Tuning an antibody against a GntR family transcriptional regulator

Target, a GntR family transcriptional regulator: MNTQLSIDLSSPIPPFEQIRSQLASMISIGALSPGARLSPVRALAADLGVATGTVARAYKELEAAGLVESRRRSGTVVRASSSNSTSSAAAQREVSEAIEELLLSSRRAGFGSETILALLRARLQQEKWQ

Starting antibody Fv: VH: QVQLQQSGPRLVRPSQTLSLTCAISGDSISKRDYAWSWIRQSPSRGLEWLGRTWYSDGSFNDYAVSVKSRITVNPDTSRNQFTLQLNSVTPEDTALYYCARSDFERTHFYFDYWGQGTLVTVSS VL: QSALTQPASVSGSPGQSITISCTGTSSDNVDIDDVSWYQQHPDKAPKVLLYDVSKRPSGVSSRFSGSKSGNTASLTISGLQAEDQADYHCSSFTEKGLDVFGGGTKLTVL

Predicted complex (target, then binder):
């Protein structure tokens, strides 16, 4: 499960955010399915070489976003899509598929990550996206 | 330079709510870099971490198991301060109360700035 | 009932080295890899000496050093001085990322 996480301690992105965003991405693309159990906080902290509080913060923020939930004897598990979510599982899959199409098209066009981000930023500004 | 300035009553009667305020200068409570904690100290229990608050997308809290049913730590971004509320106090809650900051974004966590301390007595 | 166990007191003479231990209890699953140490003089707030077991923040004397073995972290004060007389606290996290403190150790300089 956690073999796909990587932390760059020299990055300007804080370690807790690197953990949070990678786990969120894995959930959104289905690499971590509903009911999947995340590593215990201390175990992941040891594997990544970060403080226990760093992983705990990431898990707490994932829970607040509705992506995971704490269960007493099962630890932290990936939530099934919730009717109280601002988006459904089907809508999330559609967005994930659109991102994959964007990346595929961008690869064919020879766009690097900076170009992809700049284009998205410009379009969001044009749309006055909130 | 960062300073934490505490205020609040020093005497609270049993069954009432203990309320303390920690005002922050030289830094912002809304930065995601830091967590803001309440810690108390008594001769019988030594230092005891009670809880913290931090910001990311919204405010977050963690509370010590021993007080979780009675404690609330609230940030107030407009006043750049955070409060402790401890409900239903007993004489066992008599202690020297500190607020403190810790780095919560990086890999090393310790309490680097502390308030001056407020001795709160719970008695009739 | 602390998740971190420290001796209640230690003593030493000026110029000697002393060591204060901080041992995690299995019942709370506290790991000593995240241990920090604090010095507290009477009527003052604690001041950090070490973090991540052995790292010193800027301005802390190299006379303070830290190590770990098994489930015990240790603070060593070399070249003991009169101003080292104080209370010393260790802290770490529980398995779920909550802060915990040891019971504290009173150091007496003879």
């Amino acid at each position: 499960m956690n073999t796909q996480l990587s932390i760059d301690l020299s990055s300007p992105i804080p370690p807790f955010e690197q953990i949070r965003s990678q786990l969120a991405s894995m959930i959104s693309i289905g690499a971590l399915s509903p009911g999947a159990r995340l590593s215990p906080v201390r175990a992941l902290a040891a594997d990544l070489g970060v403080a226990t509080g760093t992983v705990a913060r990431a898990y707490k923020e994932l829970e607040a976003a509705g992506l995971v939930e704490s269960r007493r004897r099962s630890g932290t598990v990936v939530r099934a899509s919730s009717s109280n979510s601002t988006s459904s599982a089907a809508a999330q899959r559609e967005v994930s598929e659109a991102i994959e199409e964007l990346l595929l098209s961008s690869r064919r066009a020879g766009f690097g990550s900076e170009t992809i981000l700049a284009l998205l930023r410009a379009r969001l500004q044009q749309e006055k996206w909130q | 330079q960062v300073q934490l300035q505490q205020s609040g009553p020093r005497l609270v009667r049993p069954s009432q709510t203990l309320s303390l305020t920690c005002a922050i200068s030289g830094d912002s409570i809304s930065k995601r870099d830091y967590a803001w904690s309440w810690i108390r100290q008594s001769p019988s229990r030594g230092l005891e971490w009670l809880g913290r608050t931090w910001y990311s997308d919204g405010s977050f809290n963690d509370y010590a198991v021993s007080v979780k049913s009675r404690i609330t730590v609230n940030p107030d971004t407009s006043r750049n301060q955070f409060t402790l509320q401890l409900n239903s106090v007993t004489p066992e809650d008599t202690a020297l109360y500190y607020c403190a900051r810790s780095d919560f974004e990086r890999t090393h966590f310790y309490f680097d700035y502390w308030g001056q301390g407020t001795l709160v007595t719970v008695s009739s | 009932q602390s998740a971190l166990t420290q001796p209640a007191s230690v003593s030493g003479s000026p110029g000697q080295s002393i060591t204060i231990s901080c041992t995690g209890t299995s019942s709370d699953n506290v790991d000593i890899d995240d241990v920090s140490w604090y010095q507290q003089h009477p009527d003052k707030a604690p001041k950090v000496l070490l973090y991540d077991v052995s790292k010193r923040p800027s301005g802390v004397s190299s006379r303070f050093s830290g190590s770990k073995s098994g489930n015990t972290a240790s603070l060593t004060i070399s070249g003991l001085q009169a101003e080292d007389q104080a209370d010393y606290h260790c802290s770490s996290f529980t398995e779920k990322g909550l802060d915990v403190f040891g019971g504290g150790t009173k150091l007496t300089v003879l």

Antibody residues carry H: for the heavy chain or L: for the light chain, and target residues have no prefix. Numbering is sequential along each chain. Every structure and binding effect here is computed rather than measured.

The site is largely helical. In the starting model, CDR-H1 meets Phe16, Glu17 and Arg57, while CDR-H2 covers Arg57, Lys60, Glu61 and Ala64. CDR-H3 spans Pro14 to Phe16 and the stretch from Val50 to Arg57. The light chain meets Arg42, Ala51 and Thr52. Each variant is built on the running best, initially the starting design.

Problem: How does the L:D31V variant bind compared with the running best?

Solution: It is predicted to bind far more weakly. L:Asp31 in CDR-L1 rests against Arg42, and valine removes a negative charge beside that positive side chain. This may matter in the present sequence, but the variant has no reliable pose to confirm it.

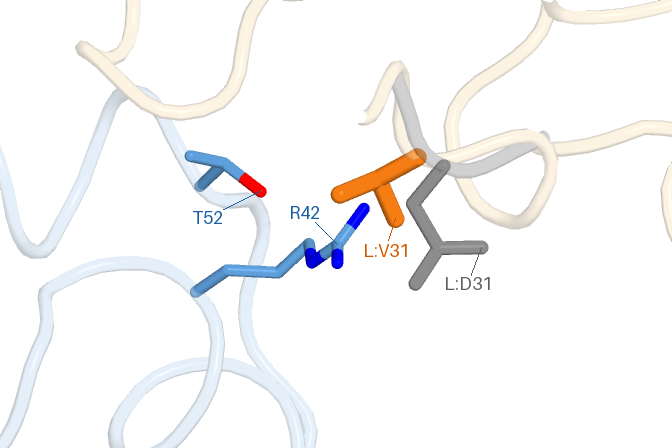
L:D31V is laid onto the earlier pose near Arg42 and Thr52, with the old side chain gray, the new one orange and target residues blue. Only one of the repeated predictions is pictured each time, with dashes for its possible hydrogen bonds; the text counts only contacts that most of the models share.

Problem: Would L:D34F count as an affinity-maturing mutation?

Solution: No, predicted affinity erodes sharply. L:Asp34 in CDR-L1 contacts Ala51 and hydrogen-bonds to the backbone and side chain of Thr52. Phenylalanine is bulkier and cannot make those bonds, which probably explains why the model cannot place this variant with confidence.

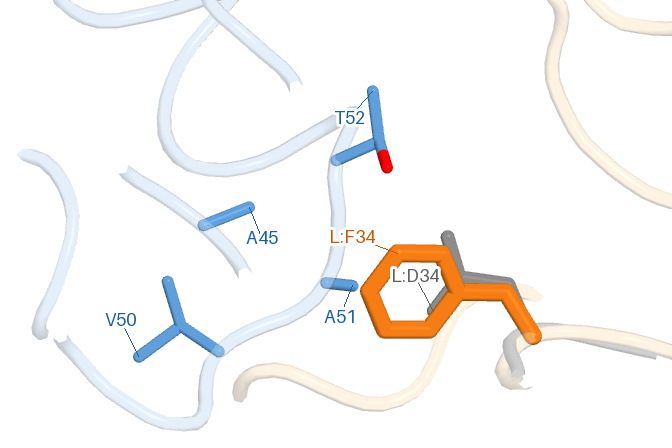
L:D34F is laid onto the earlier pose near Val50, Ala51 and Thr52.

Problem: Is H:T107M with L:D31K a gain, a loss or a wash?

Solution: A large predicted loss, with no dependable pose. H:Thr107 in CDR-H3 sits against Pro15 and Val50, where the longer methionine may not fit. Lysine meanwhile brings positive charge toward Arg42. Either could be responsible.

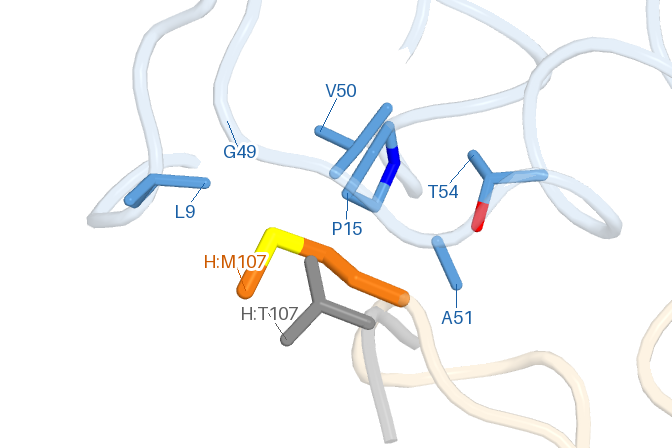
H:T107M is shown with Pro15, Val50, Ala51 and Thr54.

Problem: Does H:S56G with H:F109S improve binding?

Solution: No, modelled binding is much worse and the pose uncertain. Glycine removes the CDR-H2 hydroxyl that bonds to Glu61, and serine removes the CDR-H3 ring covering Ala51, Gly53 and Thr54. Such small residues leave a surface that a broad ring can lie against, though the two losses cannot be separated.

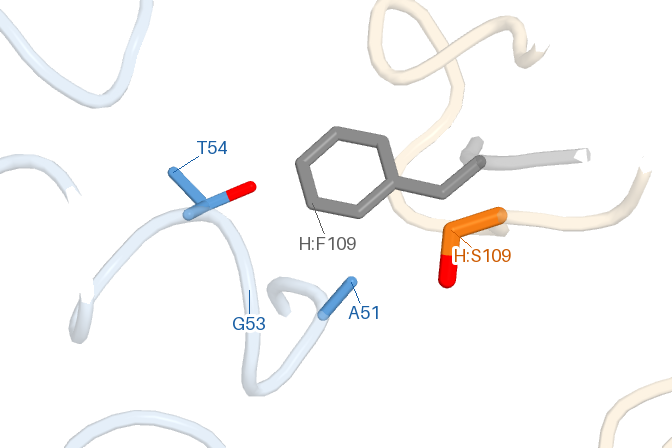
H:F109S is shown with Ala51, Gly53 and Thr54.

Problem: Is H:R32W with H:N61D an upgrade or a downgrade?

Solution: A steep predicted downgrade, without a trustworthy pose. H:Arg32 leans on Phe16 and forms a salt bridge with Glu17, which tryptophan cannot replace. H:Asn61 bonds to Lys60 through its backbone, so the effect of aspartate there is less obvious.

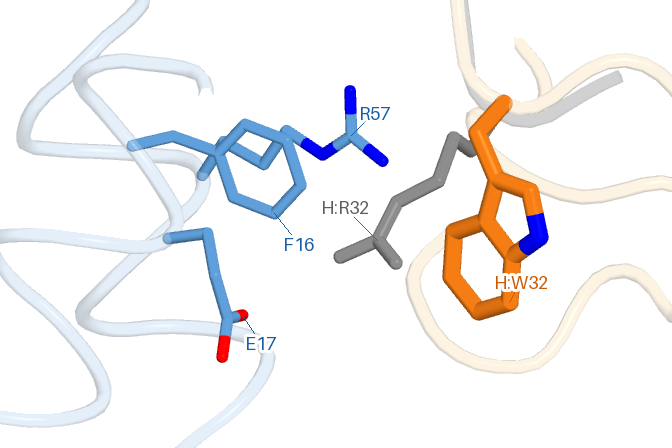
H:R32W is laid onto the earlier pose near Phe16, Glu17 and Arg57.

Problem: How does the variant pairing L:D34F with L:G97K bind?

Solution: Far more weakly than the running best, by prediction, and its placement is unresolved. L:Gly97 in CDR-L3 only grazes Thr52 and Ala56. Lysine there fails to rescue the phenylalanine, which again removes the side chain that bonds to Thr52.

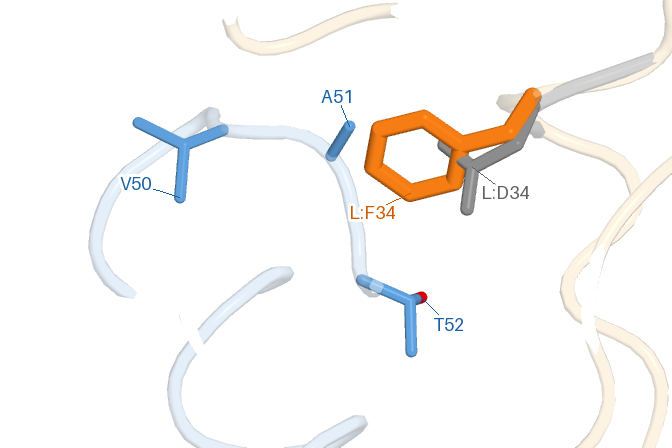
L:D34F is overlaid on the earlier pose beside Val50, Ala51 and Thr52.

Problem: Would H:F104E with L:N29D mature affinity?

Solution: No, computed affinity drops heavily, and no convincing pose emerges. H:Phe104 lies against Arg57, while the backbone of L:Asn29 bonds to Arg42. Acids near arginines look attractive, but charge may be a poor substitute for the ring's packing.

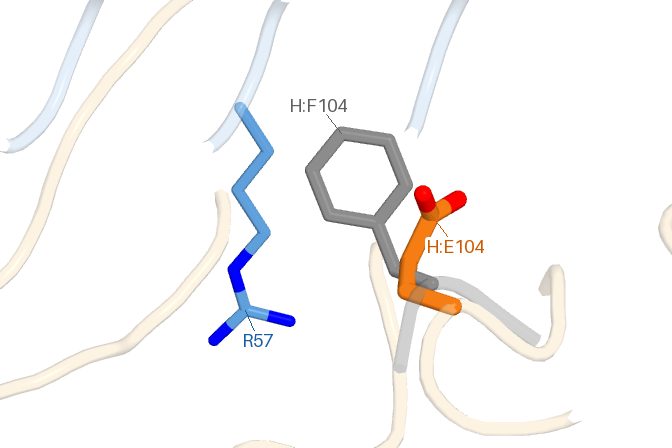
H:F104E is laid onto the earlier pose beside Arg57.

Problem: Quick check on H:Y55F with L:T94L: gain, loss or wash?

Solution: A predicted loss. H:Tyr55 only brushes Arg57, as L:Thr94 does Thr52. Both mutations remove a hydroxyl, but these faint contacts and the variant's uncertain pose leave the result unexplained.

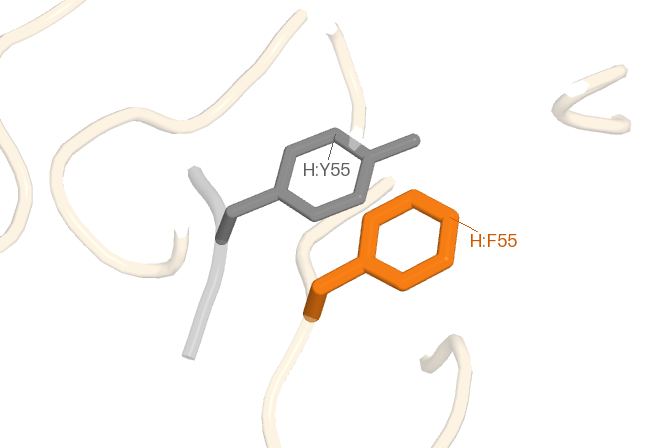
H:Y55F is shown with no target residue close enough to draw.

Problem: Does H:D33T with L:E95D improve binding?

Solution: Yes, predicted binding improves greatly, and this becomes the running best. L:Glu95 in CDR-L3 merely skims Val41, Arg42 and Thr52, whereas the shorter aspartate settles against Arg42, perhaps placing its charge better. Neither residue at H:33 makes steady contact, and the backbone bond from H:Arg106 to Thr54 disappears. Both mutations carry forward, and neither can claim the credit alone.

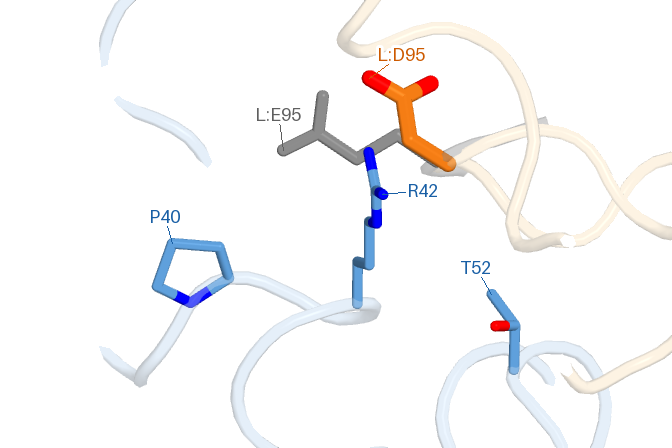
L:E95D is shown with Pro40, Arg42 and Thr52.

Problem: Is H:F104L with L:V30A an upgrade or a downgrade?

Solution: A predicted downgrade. Leucine contacts Phe16 and Arg57 but lacks the backbone bond to Arg57. H:Thr107 and H:His108 gain contacts around Ala51, while H:Glu105 leaves Pro14 and Phe16 and H:Phe109 leaves Ala51. L:30 stays at the fringe of Arg42, so the altered CDR-H3 fit is a plausible but unproven cause.

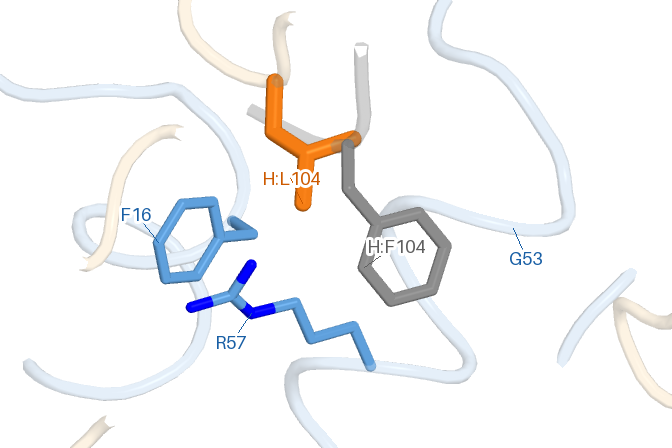
H:F104L is shown with Phe16, Gly53 and Arg57.

Problem: How does L:D31V affect binding when made on the current running best?

Solution: The variant is predicted to bind more tightly and becomes the running best. Here L:Asp31 hydrogen-bonds to Thr52. Valine instead rests against Arg42, and H:Arg106 regains its bond to Thr54. The same mutation fares badly in the starting design. Possibly L:Asp95 now partners the charge of Arg42, freeing L:31 for nonpolar packing.

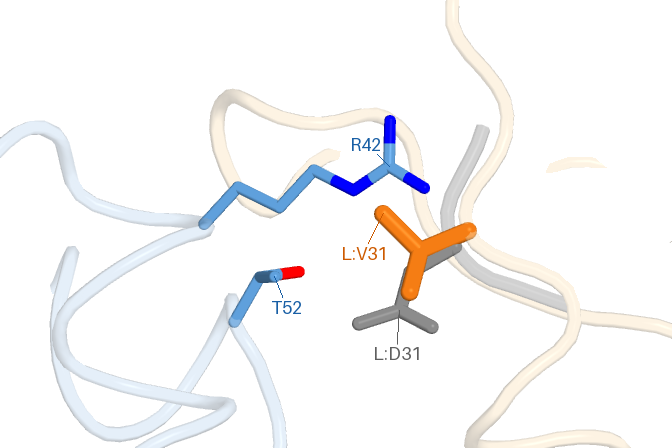
L:D31V is shown with Arg42 and Thr52.

Problem: Would H:S56W with H:F104Y be affinity-maturing?

Solution: No, expected affinity falls steeply, and the pose becomes unreliable. Tryptophan replaces a small hydrogen-bond partner of Glu61 with a large ring system, and tyrosine adds a hydroxyl near Arg57. Crowding at either place could account for the loss.

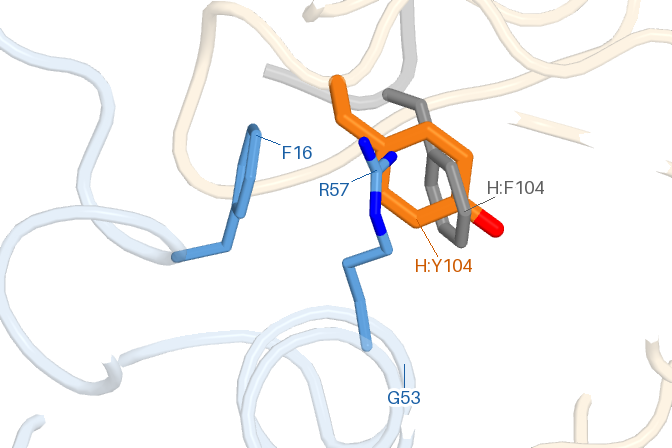
H:F104Y is shown with Phe16, Gly53 and Arg57.

Problem: H:F60L with L:G97Y: gain, loss or wash?

Solution: A large computed loss. Leucine keeps the phenylalanine's contacts with Lys60 and Ala64 but loses Glu61, while tyrosine presses on Val41 and Ala56. H:Arg32 gains a salt bridge to Glu61, yet H:Trp54 and H:Ser56 lose their hydrogen bonds to it, and H:Asn61 loses its bond to Lys60. The new contacts apparently cannot offset a loosened CDR-H2.

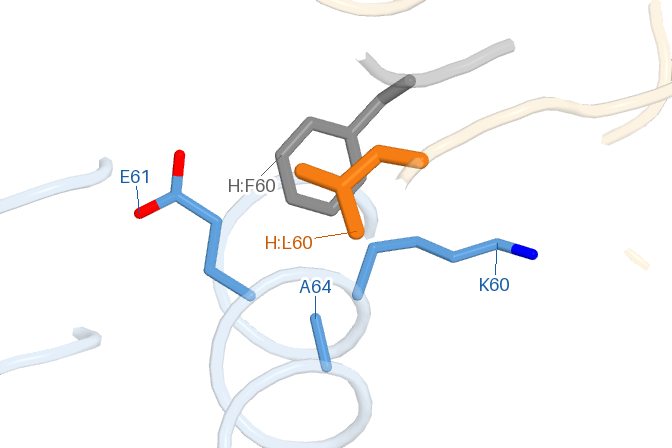
H:F60L is shown with Lys60, Glu61 and Ala64.

Problem: Does H:F104G improve binding?

Solution: No, it makes predicted binding far worse. Glycine gives up both the packing and the backbone bond with Arg57, and only grazes Pro14 and Pro15. Neighbouring H:Glu105 and H:Arg106 lose contacts too, although H:Arg32 and H:Thr33 gain some. This lone mutation suggests that the ring both covers Arg57 and steadies the loop.

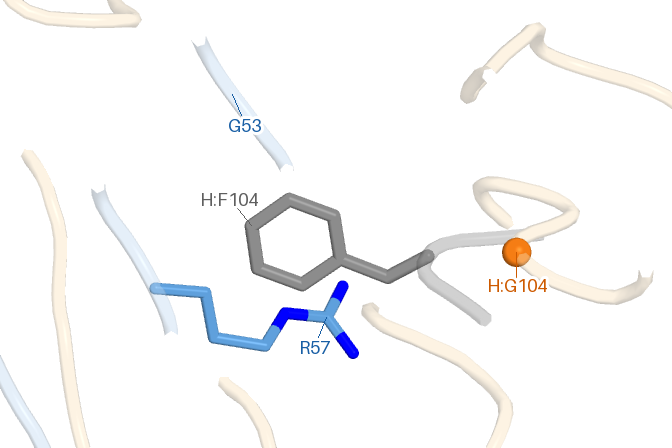
H:F104G is shown with Gly53 and Arg57.

Problem: Is H:E105S with L:K96E an upgrade or a downgrade?

Solution: A predicted upgrade, and both mutations join the running best. Serine trades packing against Pro14 and Phe16 for a light touch on Pro14 and Pro15, while L:96 still just brushes Ala56. H:Arg32 gains packing with Glu17 and a salt bridge to Glu61, though it nears the like-charged Arg20. H:Phe104 and H:Arg106 lose their backbone bonds, and L:Asp34 leaves Ala51. These mixed changes offer no clear explanation, although swapping lysine for glutamate may suit a site rich in basic residues.

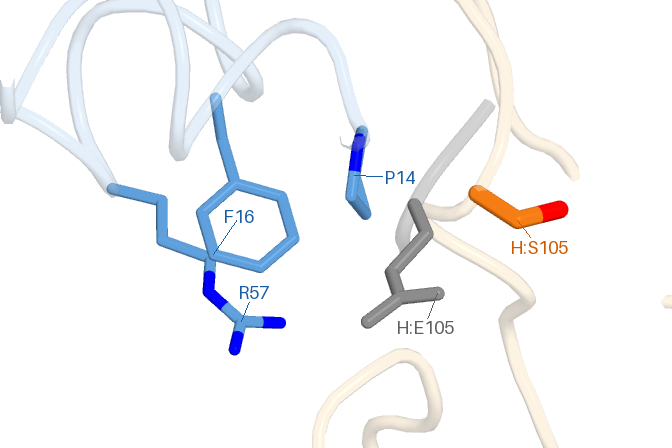
H:E105S is shown with Pro14, Phe16 and Arg57.

The overall best carries H:D33T, H:E105S, L:D31V, L:E95D and L:K96E. It is predicted to bind far better than the start, with a confidently modelled interface.

Final design: VH: QVQLQQSGPRLVRPSQTLSLTCAISGDSISKRTYAWSWIRQSPSRGLEWLGRTWYSDGSFNDYAVSVKSRITVNPDTSRNQFTLQLNSVTPEDTALYYCARSDFSRTHFYFDYWGQGTLVTVSS VL: QSALTQPASVSGSPGQSITISCTGTSSDNVVIDDVSWYQQHPDKAPKVLLYDVSKRPSGVSSRFSGSKSGNTASLTISGLQAEDQADYHCSSFTDEGLDVFGGGTKLTVL

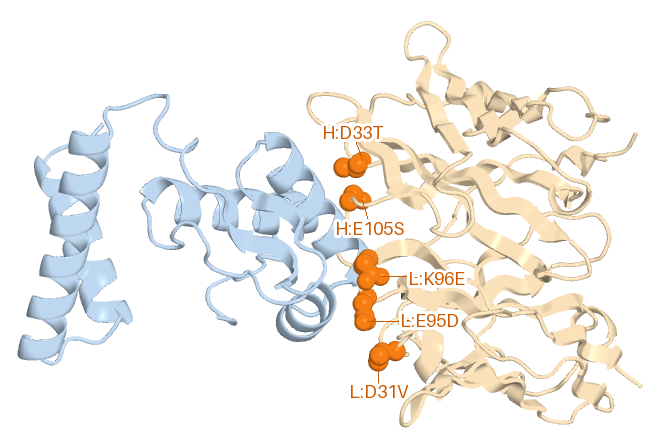
The final complex shows the target in pale blue and the binder in pale orange, with side chains that differ from the start as orange spheres.

Around Arg42, the predictions favor acids combined with nonpolar packing: L:Asp33 and L:Asp95 form salt bridges, and L:Val31 lies alongside. That valine helps only in the background containing H:D33T and L:E95D. In CDR-H3, they favor phenylalanine at H:104 against Phe16 and Arg57. With less direct support, they favor compact H:Thr107 by Pro15 and Val50, and aromatic H:Phe109 over Ala51 and Gly53.

Elsewhere, the favored model has positive H:Arg32 bridging Glu17 and Glu61, aromatic H:Trp54 and H:Phe60 along the helix, small polar H:Ser56 bonding to Glu61, and acidic H:Asp62 pairing with Lys60.

The clearest things to avoid are glycine at H:104 and phenylalanine at L:34. Paired mutations also caution against other replacements of H:Phe104, positive charge at L:31, bulk at L:97, and disruption of the CDR-H2 hydrogen bonds to Glu61.